User: The target is a SnoaL-like domain-containing protein.

Target sequence: MSPFLQRFAQDFAALDRHNLDRLEQLYSPDIEFRDPLHRIHGLPALRGYFEQLYSSVTTPHFTFHSFDESGEGQGYLRWTLQFSHPQLRGGRPIRVDGCTYLRWSDRVYLHHDYFDSGALLYEHLPLLGRVIAWLKRRLA

Starting minibinder: SFAEKVWNYFDDPFLMIMVLMELVIVEKQHTDDKEKADELQDELQDVNVKDDKAVRKVLYKVIKFMEKVVKDLLEEDAKNN

Co-folded model of the target and the binder:
């Protein structure tokens, strides 16, 4: 059990387009934020990314399955994200499983998300999705 | 053009940019021109999604690069048959 990870997960899940000032409470000014598509350094850039994200998707919802502290000031969250976008699945909910690696002192200074970006994005699109799928098949 | 079809399909430039990022990541695995792929990834991350002209410009660059990668792969297949 990790009180820090449970508190972080609760506060992160409560983020929305109207309360992004709270990022300063979760993340250090020199935060390194990474996911399959982005590498973001610093709190101003992270805030800009979240502003765009929460303006684009509707009703994002995290369900957290585990909170695993792997050493002092580091650990993992395992989760499912549900969200909607008008141009994906006709606006029906999409679920993506993922994992987050965090490093922290008083606040998180490293946040690395791991999830299948294809299951999130291009598998629901007709144009570029077919090109991406064709390219990926050639690697197999 | 294919780029114009992609431009007209997306109502949300943020979604378009995210999909283009995935495309460039996959393209990089199929080309020797890793520096061009890295440049496109940087442009996609840095583009202001509210600046339609900038978003459109990077879209055309990414699609042009995609077309080159696909063309090269198809030409390689033709030589091996």

Model: All structures and outcomes here are computed predictions, not experimental measurements.

User: What does D11T+M18Q+E22D do to the binder?

Model: Binder Asp11 touches target Gln87, and Met18 packs against target Leu37, His38 and Leu121. Binder Glu22 hydrogen-bonds to target Ser117, touches Tyr122 and Ile132, and forms a salt bridge with Lys136. Predicted binding is reduced. Each new residue makes a hydrogen bond, but the methionine's packing and the salt bridge vanish, and the binder shifts. Aspartate is probably too short to reach the lysine.

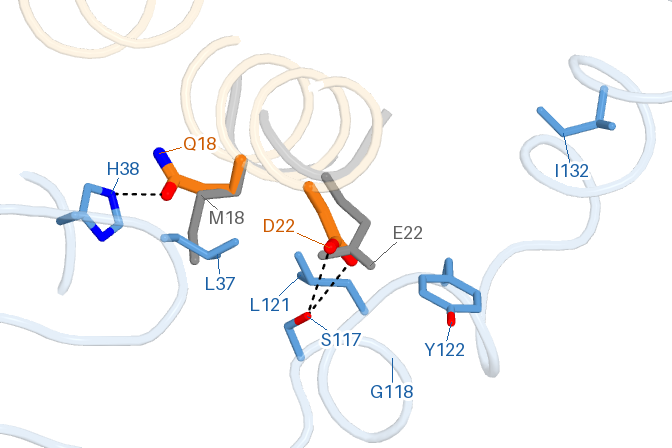
E22D and M18Q near target Leu37, His38 and Ser117, with old side chains gray, new ones orange and target residues blue. Dashes in these pictures mark polar contacts in a single prediction; the description keeps to bonds found in a majority of the models.

User: How about F14I+E22A+H30Y?

Model: Besides Glu22, this replaces binder Phe14, which lies against target Tyr49, Gln52, Leu53 and Ser56, and binder His30, which meets target Leu135, Arg138 and Leu139. The candidate ranks lower. Isoleucine loses target Tyr49 and Leu53, alanine keeps only Tyr122, and tyrosine loses Arg138. Thinner packing and the missing salt bridge may both contribute.

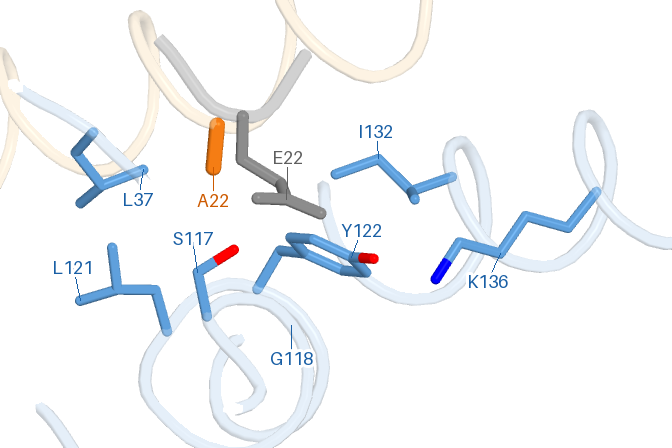
E22A beside target Ser117, Tyr122 and Lys136.

User: And P13K+V26T+K79D?

Model: Binder Val26 rests on target Leu135 and Lys136, while the other two positions make no lasting contact. Predicted binding is essentially unchanged, so the starting design remains the baseline. Threonine only grazes target Tyr122, and the new charged residues find no steady partner, suggesting some tolerance at these positions.

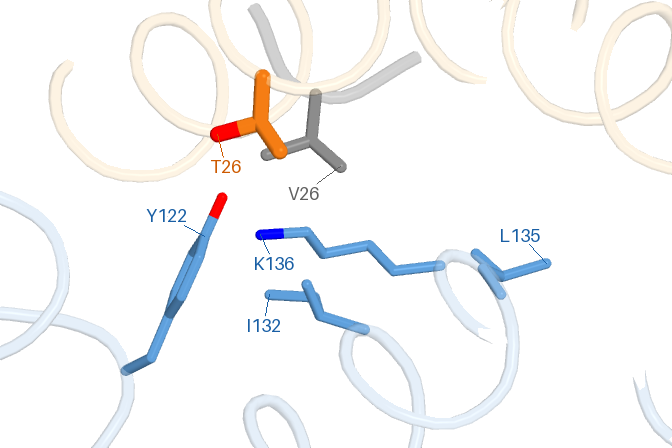
V26T near target Tyr122, Leu135 and Lys136.

User: What happens with F2K+Q45H?

Model: Binder Phe2 covers target Leu127 and Leu128, and binder Gln45 hydrogen-bonds to the backbone of target Arg39. The pair is predicted to be deleterious. Histidine keeps that bond and adds packing, whereas lysine makes no stable contact. Uncovering the hydrophobic leucines is a plausible cause, though neither substitution is tried alone.

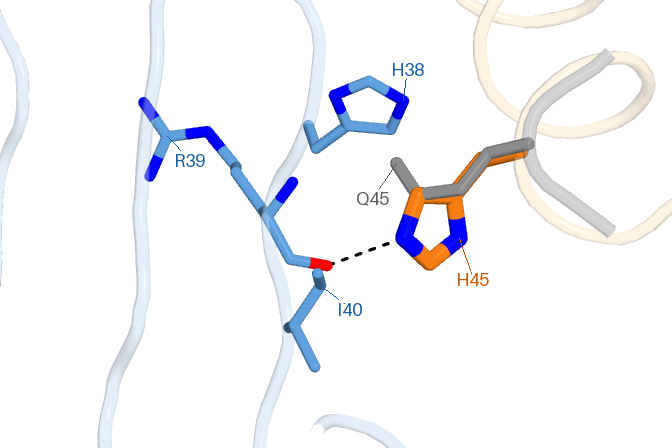
Q45H beside target His38, Arg39 and Ile40.

User: What about F2Y+D12H?

Model: Binder Phe2 sits on those leucines, while Asp12, in a binder loop, hydrogen-bonds to target Ser56, His85 and Gln87. Predicted binding is greatly reduced. No reliable bound arrangement emerges, so new contacts cannot be read. Bulkier histidine may break the aspartate's polar network, but the tyrosine could also matter.

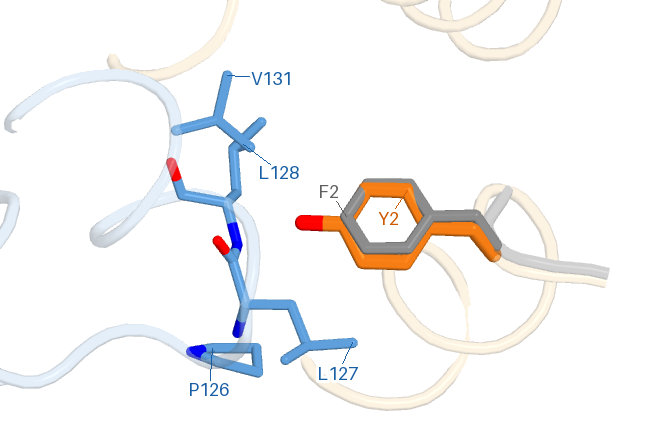
F2Y near target Leu127, Leu128 and Val131.

User: How does F14L+V49N fare?

Model: Binder Phe14 lies along the target helix bearing Gln52, a residue that binder Val49 also touches. This candidate ranks far lower, and its placement on the target is uncertain. Leucine is hydrophobic but may be a poor replacement for a broad, flat ring; the asparagine's share is unknown.

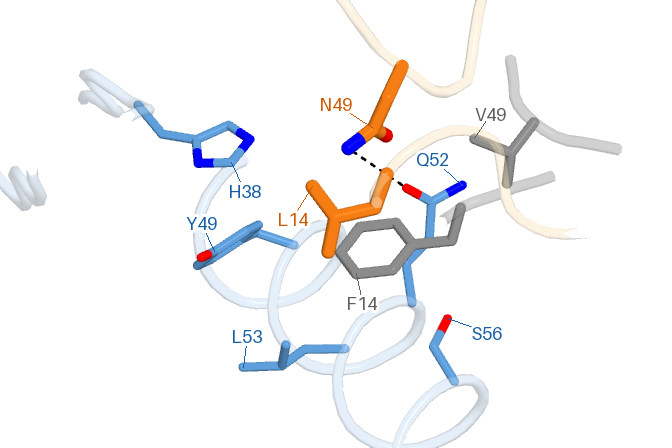
F14L and V49N near target Tyr49, Gln52 and Leu53.

User: What does Q45N do alone?

Model: Binder Gln45, on the third helix, bonds to the backbone of target Arg39. Predicted binding is improved, and Q45N enters the baseline. Asparagine preserves the hydrogen bond and also packs against that arginine. The same amide on a shorter side chain probably fits this gap more snugly.

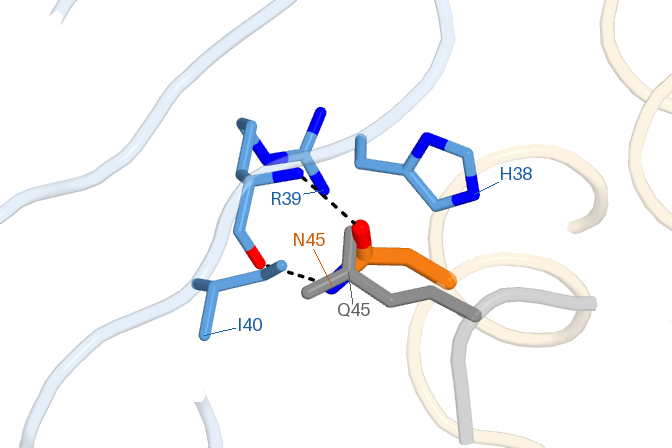
Q45N beside target His38, Arg39 and Ile40.

User: What follows from F10L+E22L+L73P?

Model: Binder Phe10 touches target Leu125, binder Glu22 holds the salt bridge, and binder Leu73 leans on target Trp134 and Arg138. The candidate is predicted to bind far more weakly. Both new leucines scarcely reach the target, proline has no steady contact, and the binder's first helix loses packing. Proline, lacking a backbone amide hydrogen, may also disrupt the fourth helix.

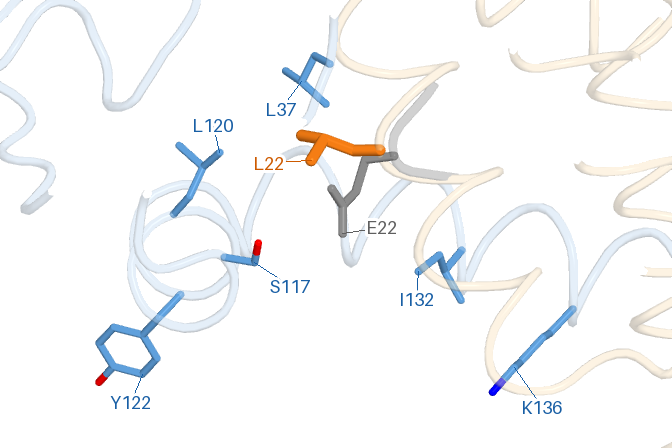
E22L near target Leu37, Ser117 and Lys136.

User: And V6R by itself?

Model: Binder Val6 sits against target Leu128. The substitution is predicted to be strongly deleterious. Arginine touches target Leu127 instead, while binder Phe2 and Tyr9 lose packing on the same leucine-rich stretch. A long, charged side chain likely unsettles the first helix on this nonpolar surface.

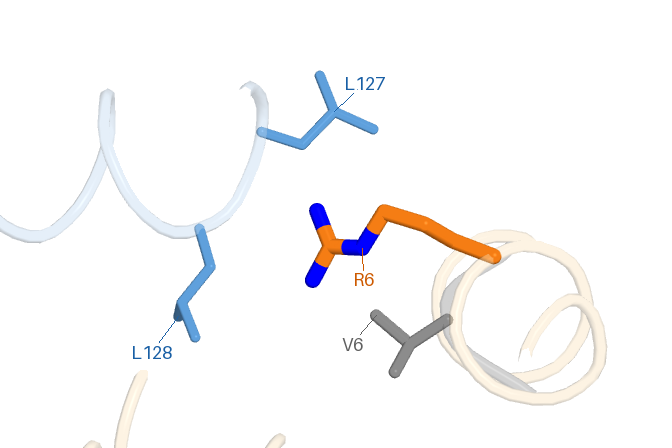
V6R beside target Leu127 and Leu128.

User: What about F14N+Q41A?

Model: In the baseline, binder Phe14 contacts target Tyr49, Gln52 and Leu53, while binder Gln41 only brushes target Arg39. Predicted binding is sharply reduced. Alanine remains marginal. Asparagine hydrogen-bonds to target Gln52 and Ser56 but leaves Tyr49 and Leu53, suggesting that polar bonds cannot replace the ring's packing.

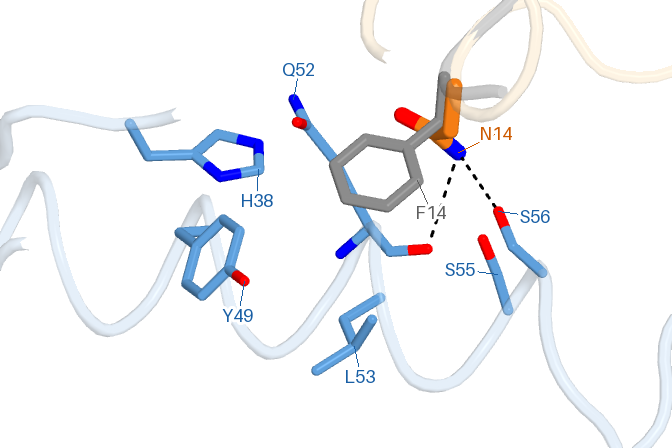
F14N near target Tyr49, Gln52, Leu53 and Ser56.

User: How does D11Y+E22L+L74W compare?

Model: Binder Asp11 meets target Gln87, binder Glu22 bonds to target Ser117 and Lys136, and binder Leu74 touches target Trp134. It ranks lower than the baseline. Tyrosine adds target Pro86, leucine lies against target Gly118, Leu121 and Tyr122, and tryptophan moves to target Leu139. The new packing may not repay the loss of glutamate's polar bonds.

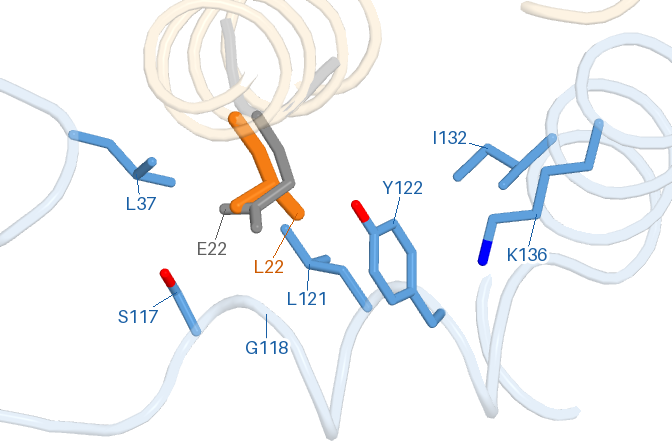
E22L among target Gly118, Leu121, Tyr122 and Lys136.

User: What is predicted for M21L+H30L?

Model: Binder Met21 touches target Leu37. Binder His30 contacts target Leu135, Arg138 and Leu139, hydrogen-bonding to the first one's backbone. This candidate is predicted to bind more tightly and becomes the baseline. Binder Leu21 adds target His38, and binder Leu30 keeps the histidine's partners without the bond. Leucine favors helices and plausibly suits these largely nonpolar patches, though either substitution could be responsible.

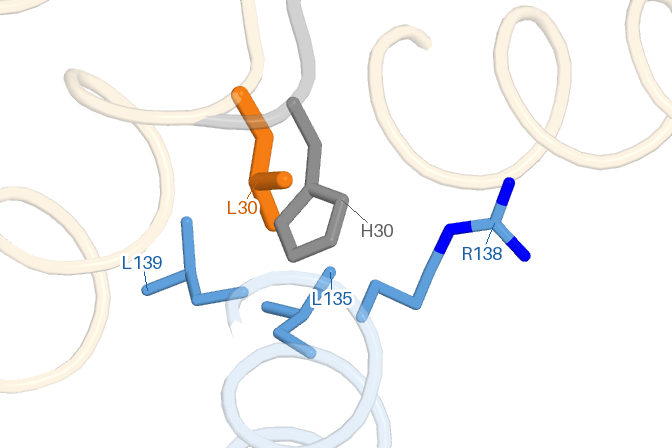
H30L beside target Leu135, Arg138 and Leu139.

User: And Y9W+V26T+E27L?

Model: Binder Tyr9 makes a backbone hydrogen bond to target Gln87 and covers Leu125 and Pro126. Binder Val26 and Glu27 both touch target Leu135. Predicted binding is reduced. Tryptophan adds packing against target Gln87, leucine keeps Leu135, and threonine loses the valine's contact with target Lys136. Binder Phe10 also leaves target Leu125. The contacts single out no cause.

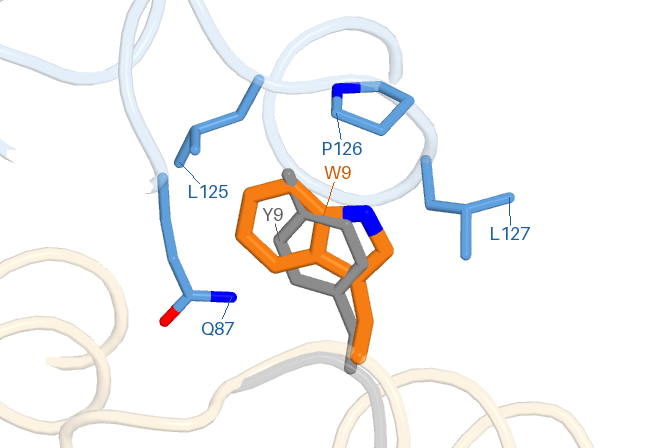
Y9W near target Gln87, Leu125 and Pro126.

User: What does V6L+L15Y do?

Model: Binder Val6 meets target Leu128, and binder Leu15 nestles against target His85 and Leu88. The candidate is predicted to bind more weakly. Those contacts persist, and tyrosine adds target Gln87 and Leu121. However, binder Asp12 loses its backbone bond to target Gln87, so the larger ring may crowd the neighboring loop.

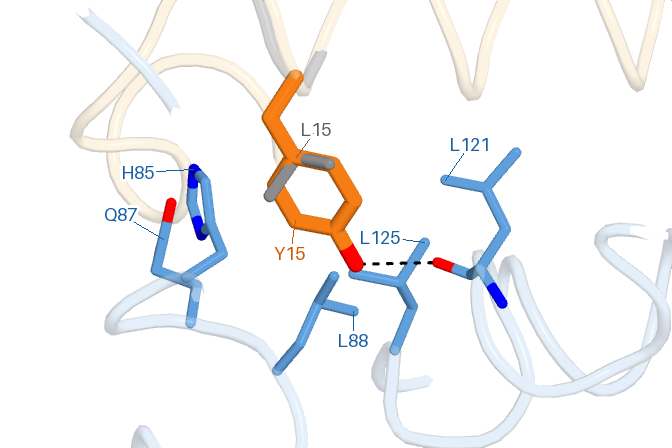
L15Y among target His85, Gln87, Leu88 and Leu121.

User: How about Y9W+V19A+V49A?

Model: Binder Tyr9 covers target Leu125 and Pro126, binder Val19 touches target Leu125 and Leu128, and binder Val49 meets target Gln52. The candidate ranks higher, and all three substitutions join the baseline. Tryptophan again adds packing against target Gln87, while both alanines only skim the target. Since Y9W also appears in a lower-ranked candidate, its companions seem to matter; the smaller binder Ala19 might make room around target Leu125.

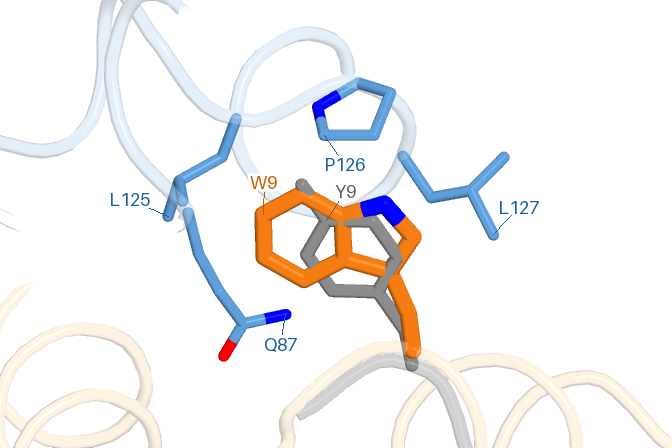
Y9W beside target Gln87, Leu125 and Pro126.

User: What about K5Y?

Model: Binder Lys5 lies against target Leu127. The substitution is predicted to be neutral and is not kept. Tyrosine touches the same leucine and nothing new, so a ring apparently adds little here.

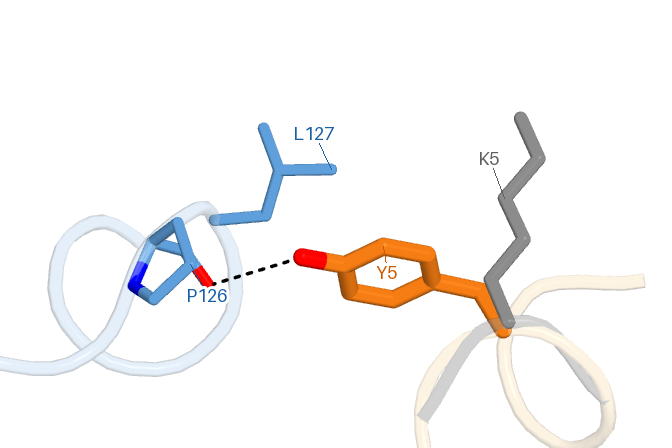
K5Y near target Pro126 and Leu127.

User: And F10N+L23Y+L73R?

Model: Binder Phe10 contacts target Leu125, binder Leu23 meets target Ile132, and binder Leu73 rests on target Trp134 and Arg138. Predicted binding is greatly reduced, with no dependable complex to inspect. Lost hydrophobic surface, crowding by tyrosine and repulsion between arginines are all possible reasons.

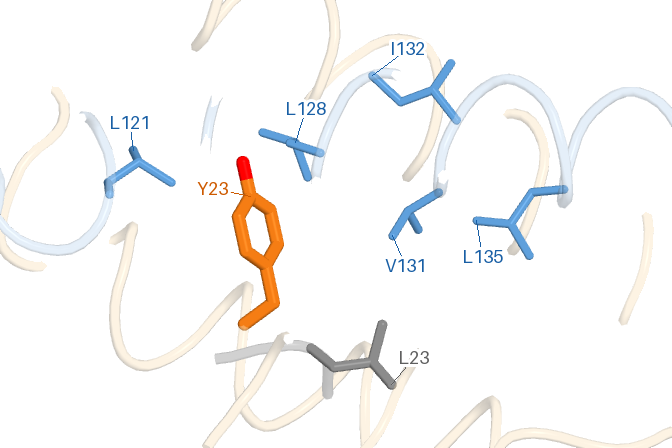
L23Y near target Leu128, Ile132 and Leu135.

User: Which design ranks highest overall?

Model: The one carrying Y9W+V19A+M21L+H30L+Q45N+V49A. It ranks far above the start, and its interface is predicted with confidence.

Final sequence: SFAEKVWNWFDDPFLMIMALLELVIVEKQLTDDKEKADELQDELNDVNAKDDKAVRKVLYKVIKFMEKVVKDLLEEDAKNN

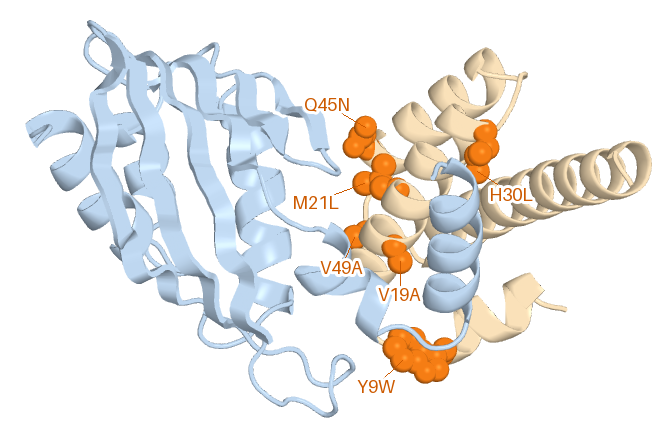
The whole final complex, with the target pale blue, the binder pale orange and side chains that differ from the start as orange spheres.

User: What does this target want from a binder?

Model: The predictions favor broad hydrophobic coverage with a few well-placed acidic side chains. The binder's second helix carries much of the interface: aromatic Phe14 against target Tyr49 and Leu53, nonpolar binder Leu15, Met18, Leu21 and Leu23 along the middle, and binder Leu30 against the target's terminal helix. Binder Phe2, Trp9 and Phe10 cover the target's stretch from Leu125 to Leu128, and binder Leu73 and Leu74 cover target Trp134.

Among polar residues, the predictions favor keeping binder Asp12 by target Ser56 and His85, and binder Glu22 between target Ser117 and Lys136. They also prefer asparagine to glutamine at binder position 45, the only gain traced to a single substitution.

They disfavor arginine at binder position 6. With less certainty, because the substitutions come in groups, they also disfavor removing the ring at 14, replacing the acids at 12 or 22, putting polar residues at 2 or 10, tyrosine at 15 or 23, and proline or arginine at 73.